# Nanobody variants against a Patescibacteria four helix bundle protein

Target, a four helix bundle protein from the Patescibacteria group: MAESYKNLKIWNDSINLTVDIYSLTKKFPKDEIFGTVSQLRRAVVSISSNIAEGSSRPSKKDYTRFIDISIGSLHEVENLLEITYKLEYISKNDYVKLMGDIQKLGVSIGGFRKYLMKP

Starting nanobody (VHH), numbered sequentially along the chain: QVQLQESGGGLVQAGGSLRLSCAASGRTSGIFLMGWFRQAPGKEREFVAAINLIDNDTYDADSVKGRFAISRDNAKNTVYLQMNSLKPEDTAVYYCAARSYNRPGGRTTQKLYWGQGTQVTVSS

Predicted structure:
């Protein structure tokens, strides 16, 4: 049961997004370690953490609650990327790529949520 | 909640040294980042140094690089700022900061905590 979540596309994509966010935030100004760096890294880790934690719950309804938290965390990452793009911490190319990745992941998580809610 | 208590401030001559301490108490299990900011009269609060409590990576502002070093006590939620080669420009109130997370109902949120500050005065 614990390792079954590692076969999920949404989990693997969220891990890949996490690696990309860690790489991206290494370029941020050092004084942002208490600001946007810490906020982005915690938000993006929360996506995969909740997918994994929810997989241990005894029912699909319980799992869905954790998936909803993952969705909220994905929106938090999206918001923080917008802020940091406007602050000029990230390039347009990185911004466009990551926003595309976020959109695709959001669709995939939404699809998984629908699967969990089927009777 | 988290309470932060600074100590070690005071008056020192230029070229001297001080060591600031910051002890965290309360619900400290979620703290992952601690550090120091300072605010001189008439200036904005500025970043000084930080330590990531997960991997022990450290960060320092260019203005203090090579002169200040942040460290931690492995057995406690306490961080230290060793300040060497002090200059009058280092005169400020120094604030400890900590960032923590928690997961109420699985949702991750972050909170930022501040100490009350400790005065450092460097005379020429």
């Amino acid at each position: 049961m614990a390792e079954s979540y590692k076969n999920l596309k949404i989990w693997n994509d969220s891990i890949n997004l996490t690696v990309d966010i860690y790489s991206l935030t290494k370029k941020f100004p050092k004084d942002e370690i208490f600001g946007t760096v810490s906020q982005l890294r915690r938000a993006v880790v929360s996506i995969s953490s909740n997918i994994a934690e929810g997989s241990s719950r005894p029912s699909k309804k319980d799992y869905t609650r954790f998936i909803d938290i993952s969705i909220g965390s994905l929106h938090e990452v999206e918001n923080l990327l917008e802020i940091t793009y406007k602050l000029e911490y990230i390039s347009k190319n990185d911004y466009v790529k990551l926003m595309g990745d976020i959109q695709k992941l959001g669709v995939s998580i939404g699809g998984f949520r629908k699967y969990l809610m089927k009777p | 909640q988290v309470q932060l208590q600074e100590s070690g401030g005071g008056l020192v001559q230029a070229g001297g040294s001080l060591r600031l301490s910051c002890a965290a108490s309360g619900r400290t299990s979620g703290i992952f980042l601690m550090g120091w900011f300072r605010q001189a009269p008439g200036k904005e609060r500025e970043f000084v140094a930080a330590i990531n409590l997960i991997d022990n990576d450290t960060y320092d502002a260019d203005s203090v690089k090579g002169r200040f070093a942040i460290s931690r006590d492995n057995a406690k939620n306490t961080v230290y700022l060793q300040m060497n080669s002090l200059k009058p420009e280092d005169t400020a109130v120094y604030y400890c900061a900590a960032r923590s997370y928690n997961r109420p109902g699985g949702r991750t949120t972050q909170k930022l905590y501040w100490g009350q500050g400790t005065q450092v005065t460097v005379s020429s």

All structures and binding outcomes described here were computational predictions rather than measurements.

## G35→K/R107→A

The G35→K/R107→A variant was predicted to bind far more weakly than the template, here the starting nanobody. G35 in CDR1 had grazed target F34, and R107 in CDR3 had grazed target I69. The variant could not be placed reliably. Lysine may have crowded the target's aromatic ring, but the two mutations were not separated.

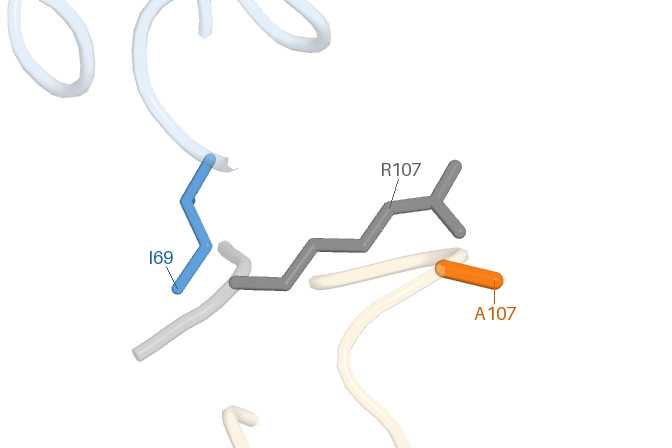
R107→A near target I69, overlaid on the template's pose, with the old side chain gray, the new one orange and target residues blue. The close-ups each come from a single predicted structure, whose polar contacts are dashed; the text counts only contacts that most of the models share.

## T108→L

Modelled against the target, T108→L gave essentially no change in affinity and was not retained. In CDR3, T108 had hydrogen-bonded to target S46. Leucine instead lay against target R42 and S46, with its backbone hydrogen-bonded to R42, which plausibly offset the loss of the hydroxyl.

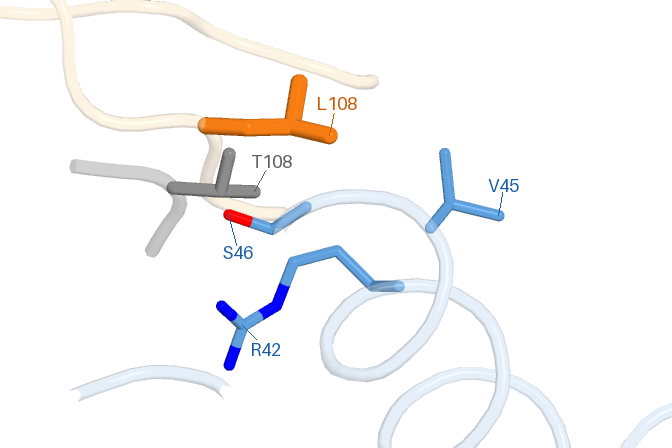
T108→L with target R42, V45 and S46.

## A97→N

Predicted binding by the A97→N variant trailed far behind that of the template. A97, at the base of CDR3, had rested against target F34, whereas the variant had no dependable binding mode. A polar amide was probably a poor neighbor for a ring that could not satisfy its hydrogen-bonding groups.

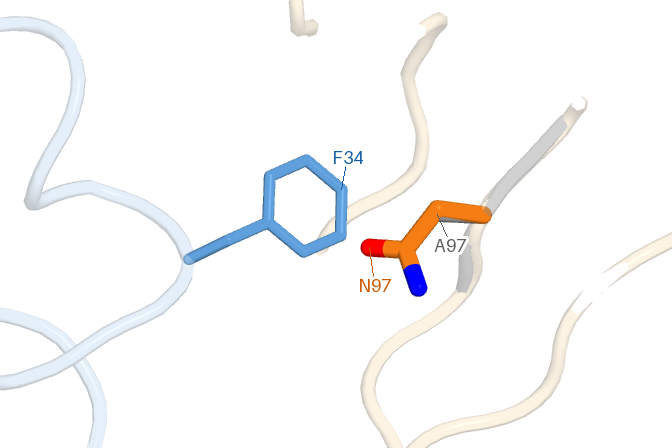
A97→N overlaid on the template's pose, with target F34.

## L112→W

L112→W was likely a setback. L112 in CDR3 had also made nonpolar contact with target F34, and the position of the variant on the target was uncertain. Tryptophan is hydrophobic too, so its bulk or rigid shape was the more probable cause.

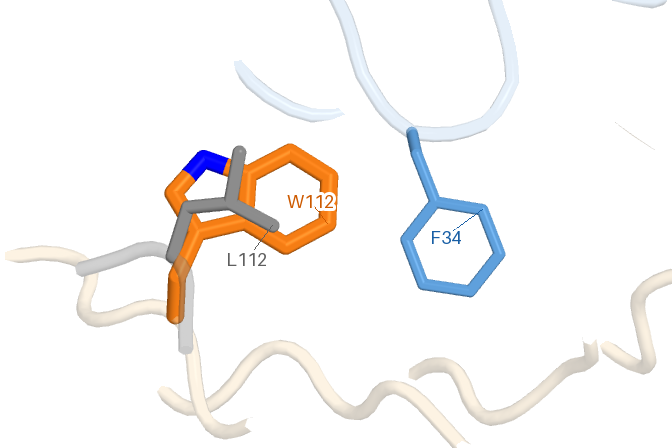
L112→W with target F34.

## Y101→L

With Y101→L, predicted binding remained about level with the template, which was kept. Both side chains lay against target R42, suggesting that this CDR3 contact needed neither an aromatic ring nor a hydroxyl.

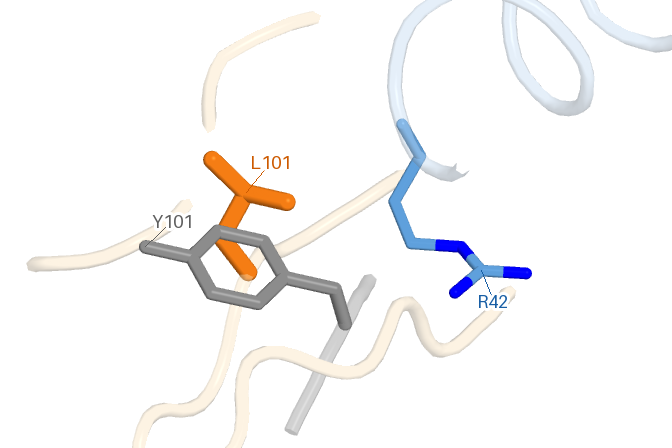
Y101→L with target R42.

## F32→Y/G35→E

F32→Y/G35→E made computed binding much weaker. In CDR1, F32 had leaned on target S38 and R42, while G35 lay at the edge of target F34. No reliable complex emerged. A charged side chain at position 35 was again suspect, although the hydroxyl added at position 32 could not be excluded.

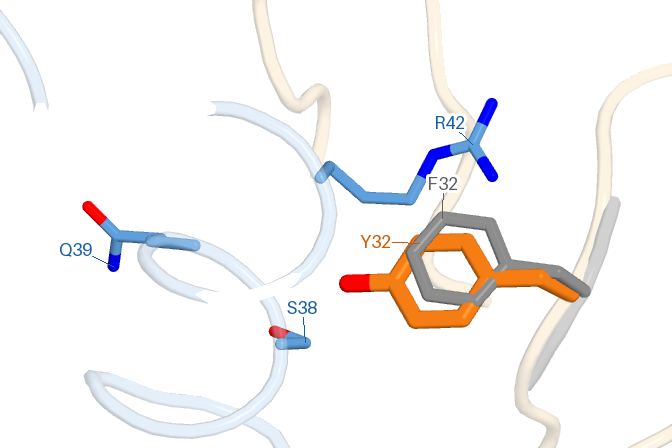
F32→Y overlaid on the template's pose, with target S38, Q39 and R42.

## L33→Y/Y59→R

Against the template, the L33→Y/Y59→R variant was expected to bind far less tightly. Nanobody L33 had covered target I33 and F34, and Y59 in CDR2 had also met target I33. The new contacts could not be assigned, but either a larger ring or an added charge might have disrupted this hydrophobic patch.

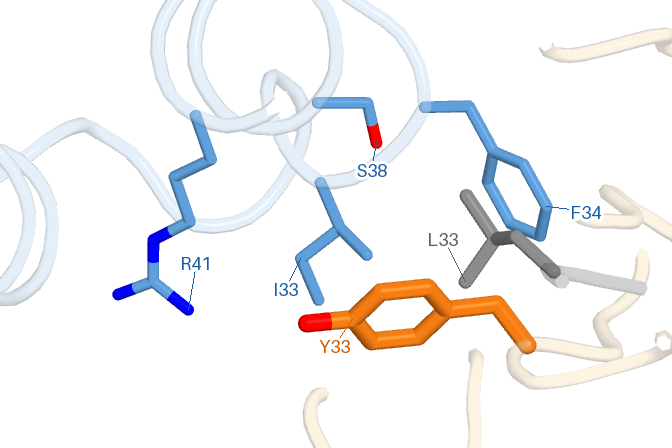
Nanobody L33→Y with target I33, F34, S38 and R41.

## G35→V

Variant G35→V showed a large loss in predicted affinity. Glycine had only brushed target F34, yet valine left no trustworthy binding mode. Since this mutation stood alone and added no charge, it pointed to a lack of room at position 35.

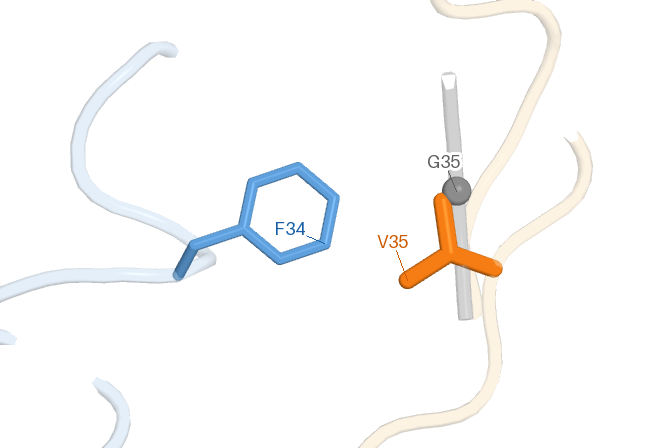
G35→V with target F34.

## L33→W

Modelled binding by the L33→W variant fell far short of the template's. Leucine had fitted against target I33 and F34, whereas the tryptophan variant could not be positioned with confidence. The indole was presumably too large for the space, despite its greater hydrophobic surface.

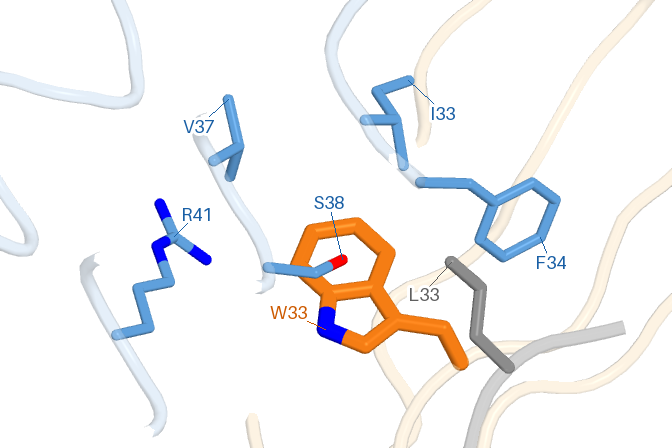
Nanobody L33→W with target I33, F34, V37, S38 and R41.

## A97→I

A97→I was likely neutral and was not carried forward. Isoleucine preserved the contact that alanine had made with target F34. Its tolerance suggested that the similarly sized asparagine had been penalized for polarity rather than bulk.

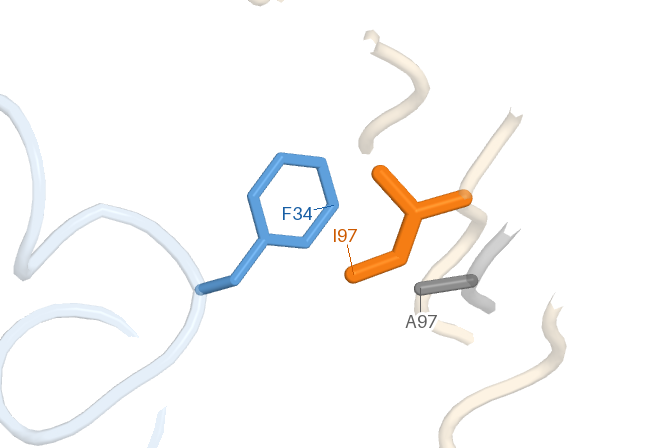
A97→I with target F34.

## L33→R

For L33→R, predicted binding deteriorated sharply relative to the template. Leucine's contacts with target I33 and F34 gave way to an ill-defined complex. A long, charged side chain probably suited this nonpolar patch poorly, and nearby target R41 may have added repulsion.

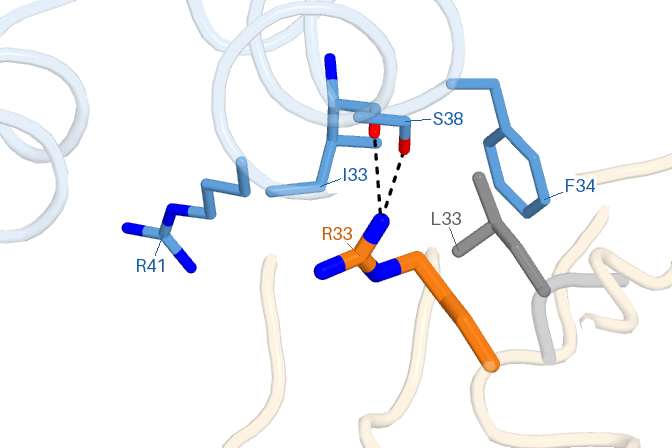
Nanobody L33→R with target I33, F34, S38 and R41.

## G105→A/L112→F

G105→A/L112→F weakened modelled binding. In CDR3, G105 had made marginal contact with target I69, and L112 had sat against target F34. The variant's own contacts were unresolved. The result echoed L112→W, consistent with aromatic rings fitting poorly there, although G105→A may have contributed.

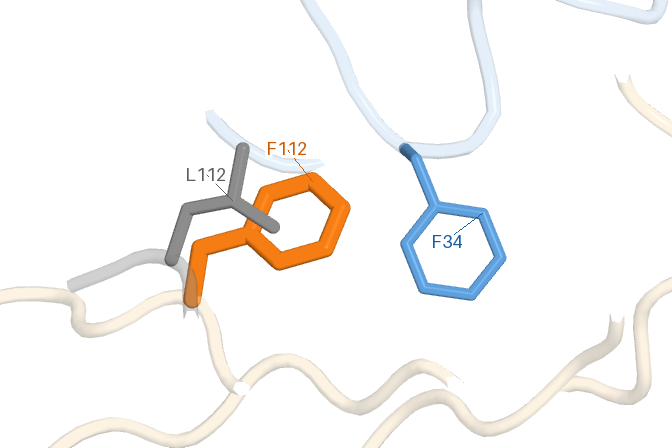
L112→F with target F34.

## G35→T

The G35→T variant was computed to bind much more weakly than the template. Glycine had lightly touched target F34, and threonine yielded no credible placement. Variants with charged, nonpolar and polar side chains here had all fared badly, suggesting a need for glycine's small size or backbone flexibility.

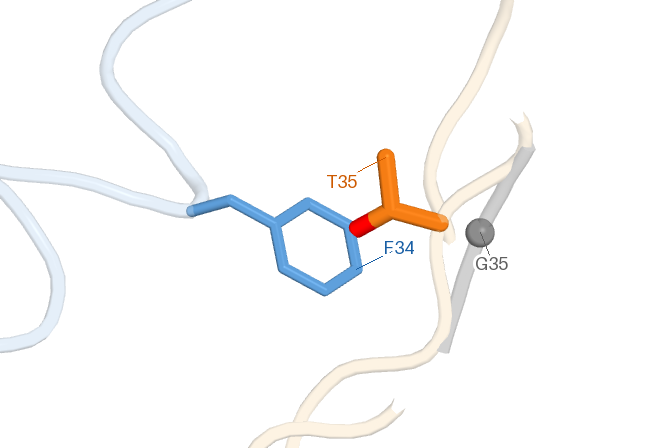
G35→T overlaid on the template's pose, with target F34.

## Y101→F

Variant Y101→F produced no appreciable change in predicted affinity and was not adopted. Phenylalanine kept the contact with target R42, again implying that the hydroxyl was dispensable. Elsewhere, framework D60 gained a salt bridge to target K30, without evident net benefit.

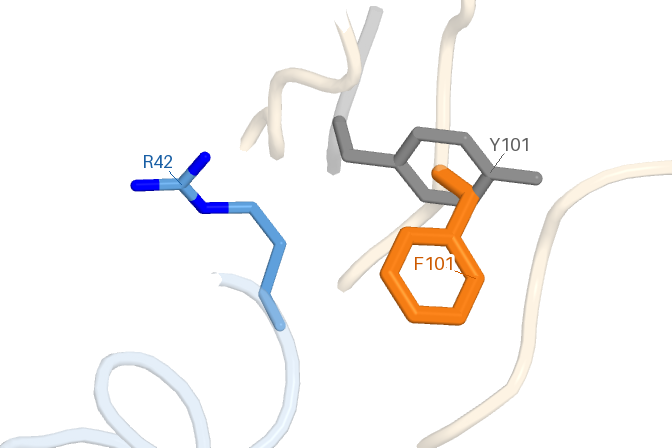
Y101→F with target R42.

## R103→K/G106→R

Expected binding by the R103→K/G106→R variant resembled that of the template, which stayed in place. In CDR3, R103 had formed a hydrogen bond to target N50 and a salt bridge to target E53, whereas lysine held no persistent contact. The backbone hydrogen bond from G106 to target N50 gave way to glancing arginine contacts with target N50 and I69. The lost polar bonds may have been worth little, perhaps because water competed for them.

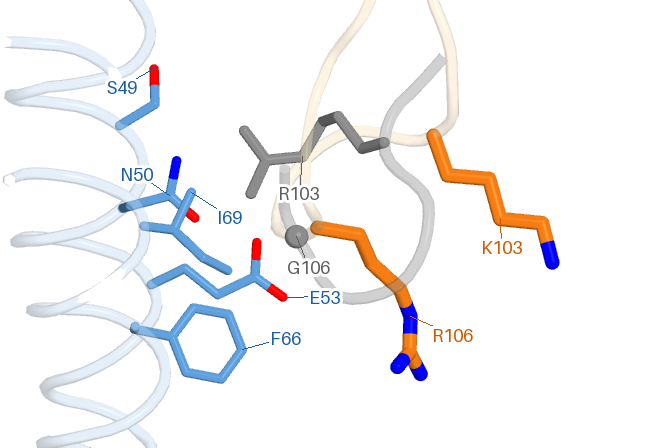
R103→K/G106→R with target S49, N50, E53, F66 and I69.

## N52→E/R107→Y

N52→E/R107→Y was likely an improvement and became the template. N52 in CDR2 had lacked a stable partner, but the longer, negatively charged glutamate formed a salt bridge with target R41. Where R107 had only skimmed target I69, tyrosine settled against it, offering a ring to an aliphatic side chain. Either contact, or both, could have accounted for the gain.

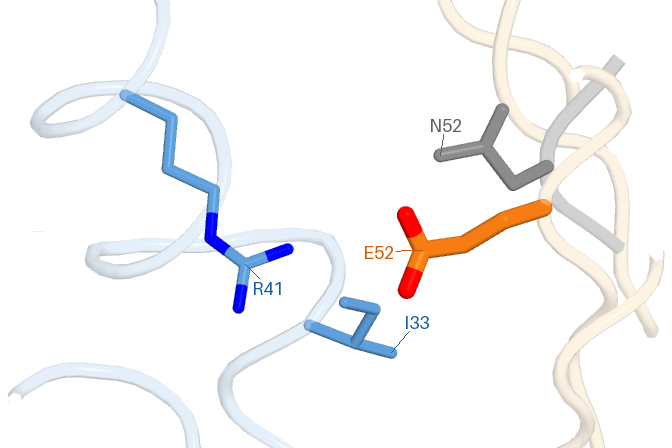
N52→E with target I33 and R41.

## R99→L/T109→S

With R99→L/T109→S, predicted binding improved over the new template, and both CDR3 mutations were carried forward. R99 had lain against target F34 while hydrogen-bonding to its backbone and to target S38. Leucine kept only the nonpolar contact. Framework F47 also came into contact with target F34, while nanobody Q110 lost its hydrogen bond to the backbone of target S38.

Neither residue at position 109 steadily engaged the target. A more hydrophobic enclosure for target F34 may therefore have outweighed the lost hydrogen bonds, although R99→L was not tested alone.

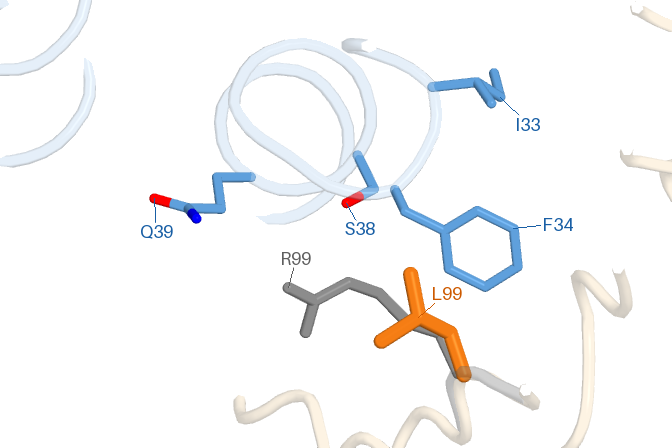
R99→L with target I33, F34, S38 and Q39.

## P104→Y

P104→Y made predicted binding stronger and was retained. Neither proline nor tyrosine made lasting contact with the target, so direct contacts did not explain the gain. Nanobody T108 exchanged a hydrogen bond to target S46 for one to target R42, hinting that removal of the rigid proline let CDR3 settle differently.

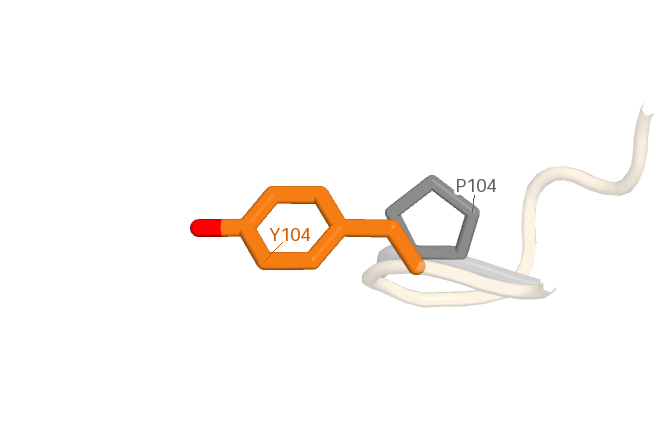
P104→Y, with no target residue close enough to be drawn.

## N52→E/R99→L/P104→Y/R107→Y/T109→S

The best design combined these mutations and was predicted to bind far better than the starting nanobody, with moderate confidence in its modelled interface.

Final sequence: QVQLQESGGGLVQAGGSLRLSCAASGRTSGIFLMGWFRQAPGKEREFVAAIELIDNDTYDADSVKGRFAISRDNAKNTVYLQMNSLKPEDTAVYYCAALSYNRYGGYTSQKLYWGQGTQVTVSS

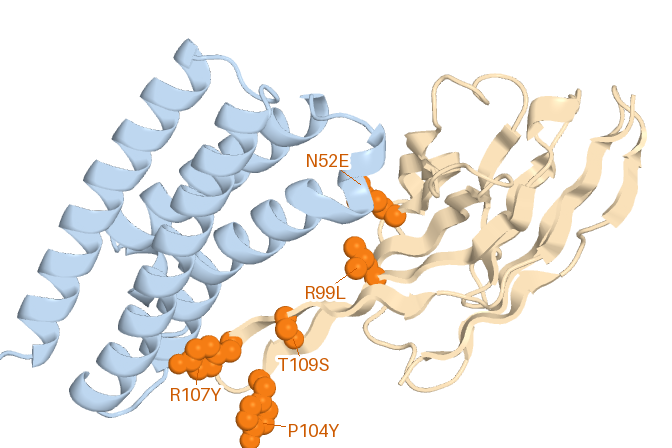
The final complex, with the target pale blue, the nanobody pale orange and side chains that differ from the start as orange spheres.

The predictions chiefly favored a close-fitting hydrophobic surface around target I33 and F34. Nanobody L33, F37, F47, A50, A97, L99 and L112 surrounded target F34, while L33, F47 and Y59 covered target I33. The preferred designs had leucine at positions 33, 99 and 112, glycine at 35, and either alanine or isoleucine at 97.

Beyond this patch, the predictions favored an acidic residue at position 52 facing target R41 together with tyrosine at 107 against target I69, as well as tyrosine in place of proline at 104. The contacts with target R42 were more permissive, accepting tyrosine, phenylalanine or leucine at 101 and threonine or leucine at 108. The polar bonds to target N50 and E53 appeared dispensable.

By the same predictions, the changes to avoid were an added side chain at nanobody position 35, a bulky or charged residue at 33, a polar amide at 97 and an aromatic ring at 112.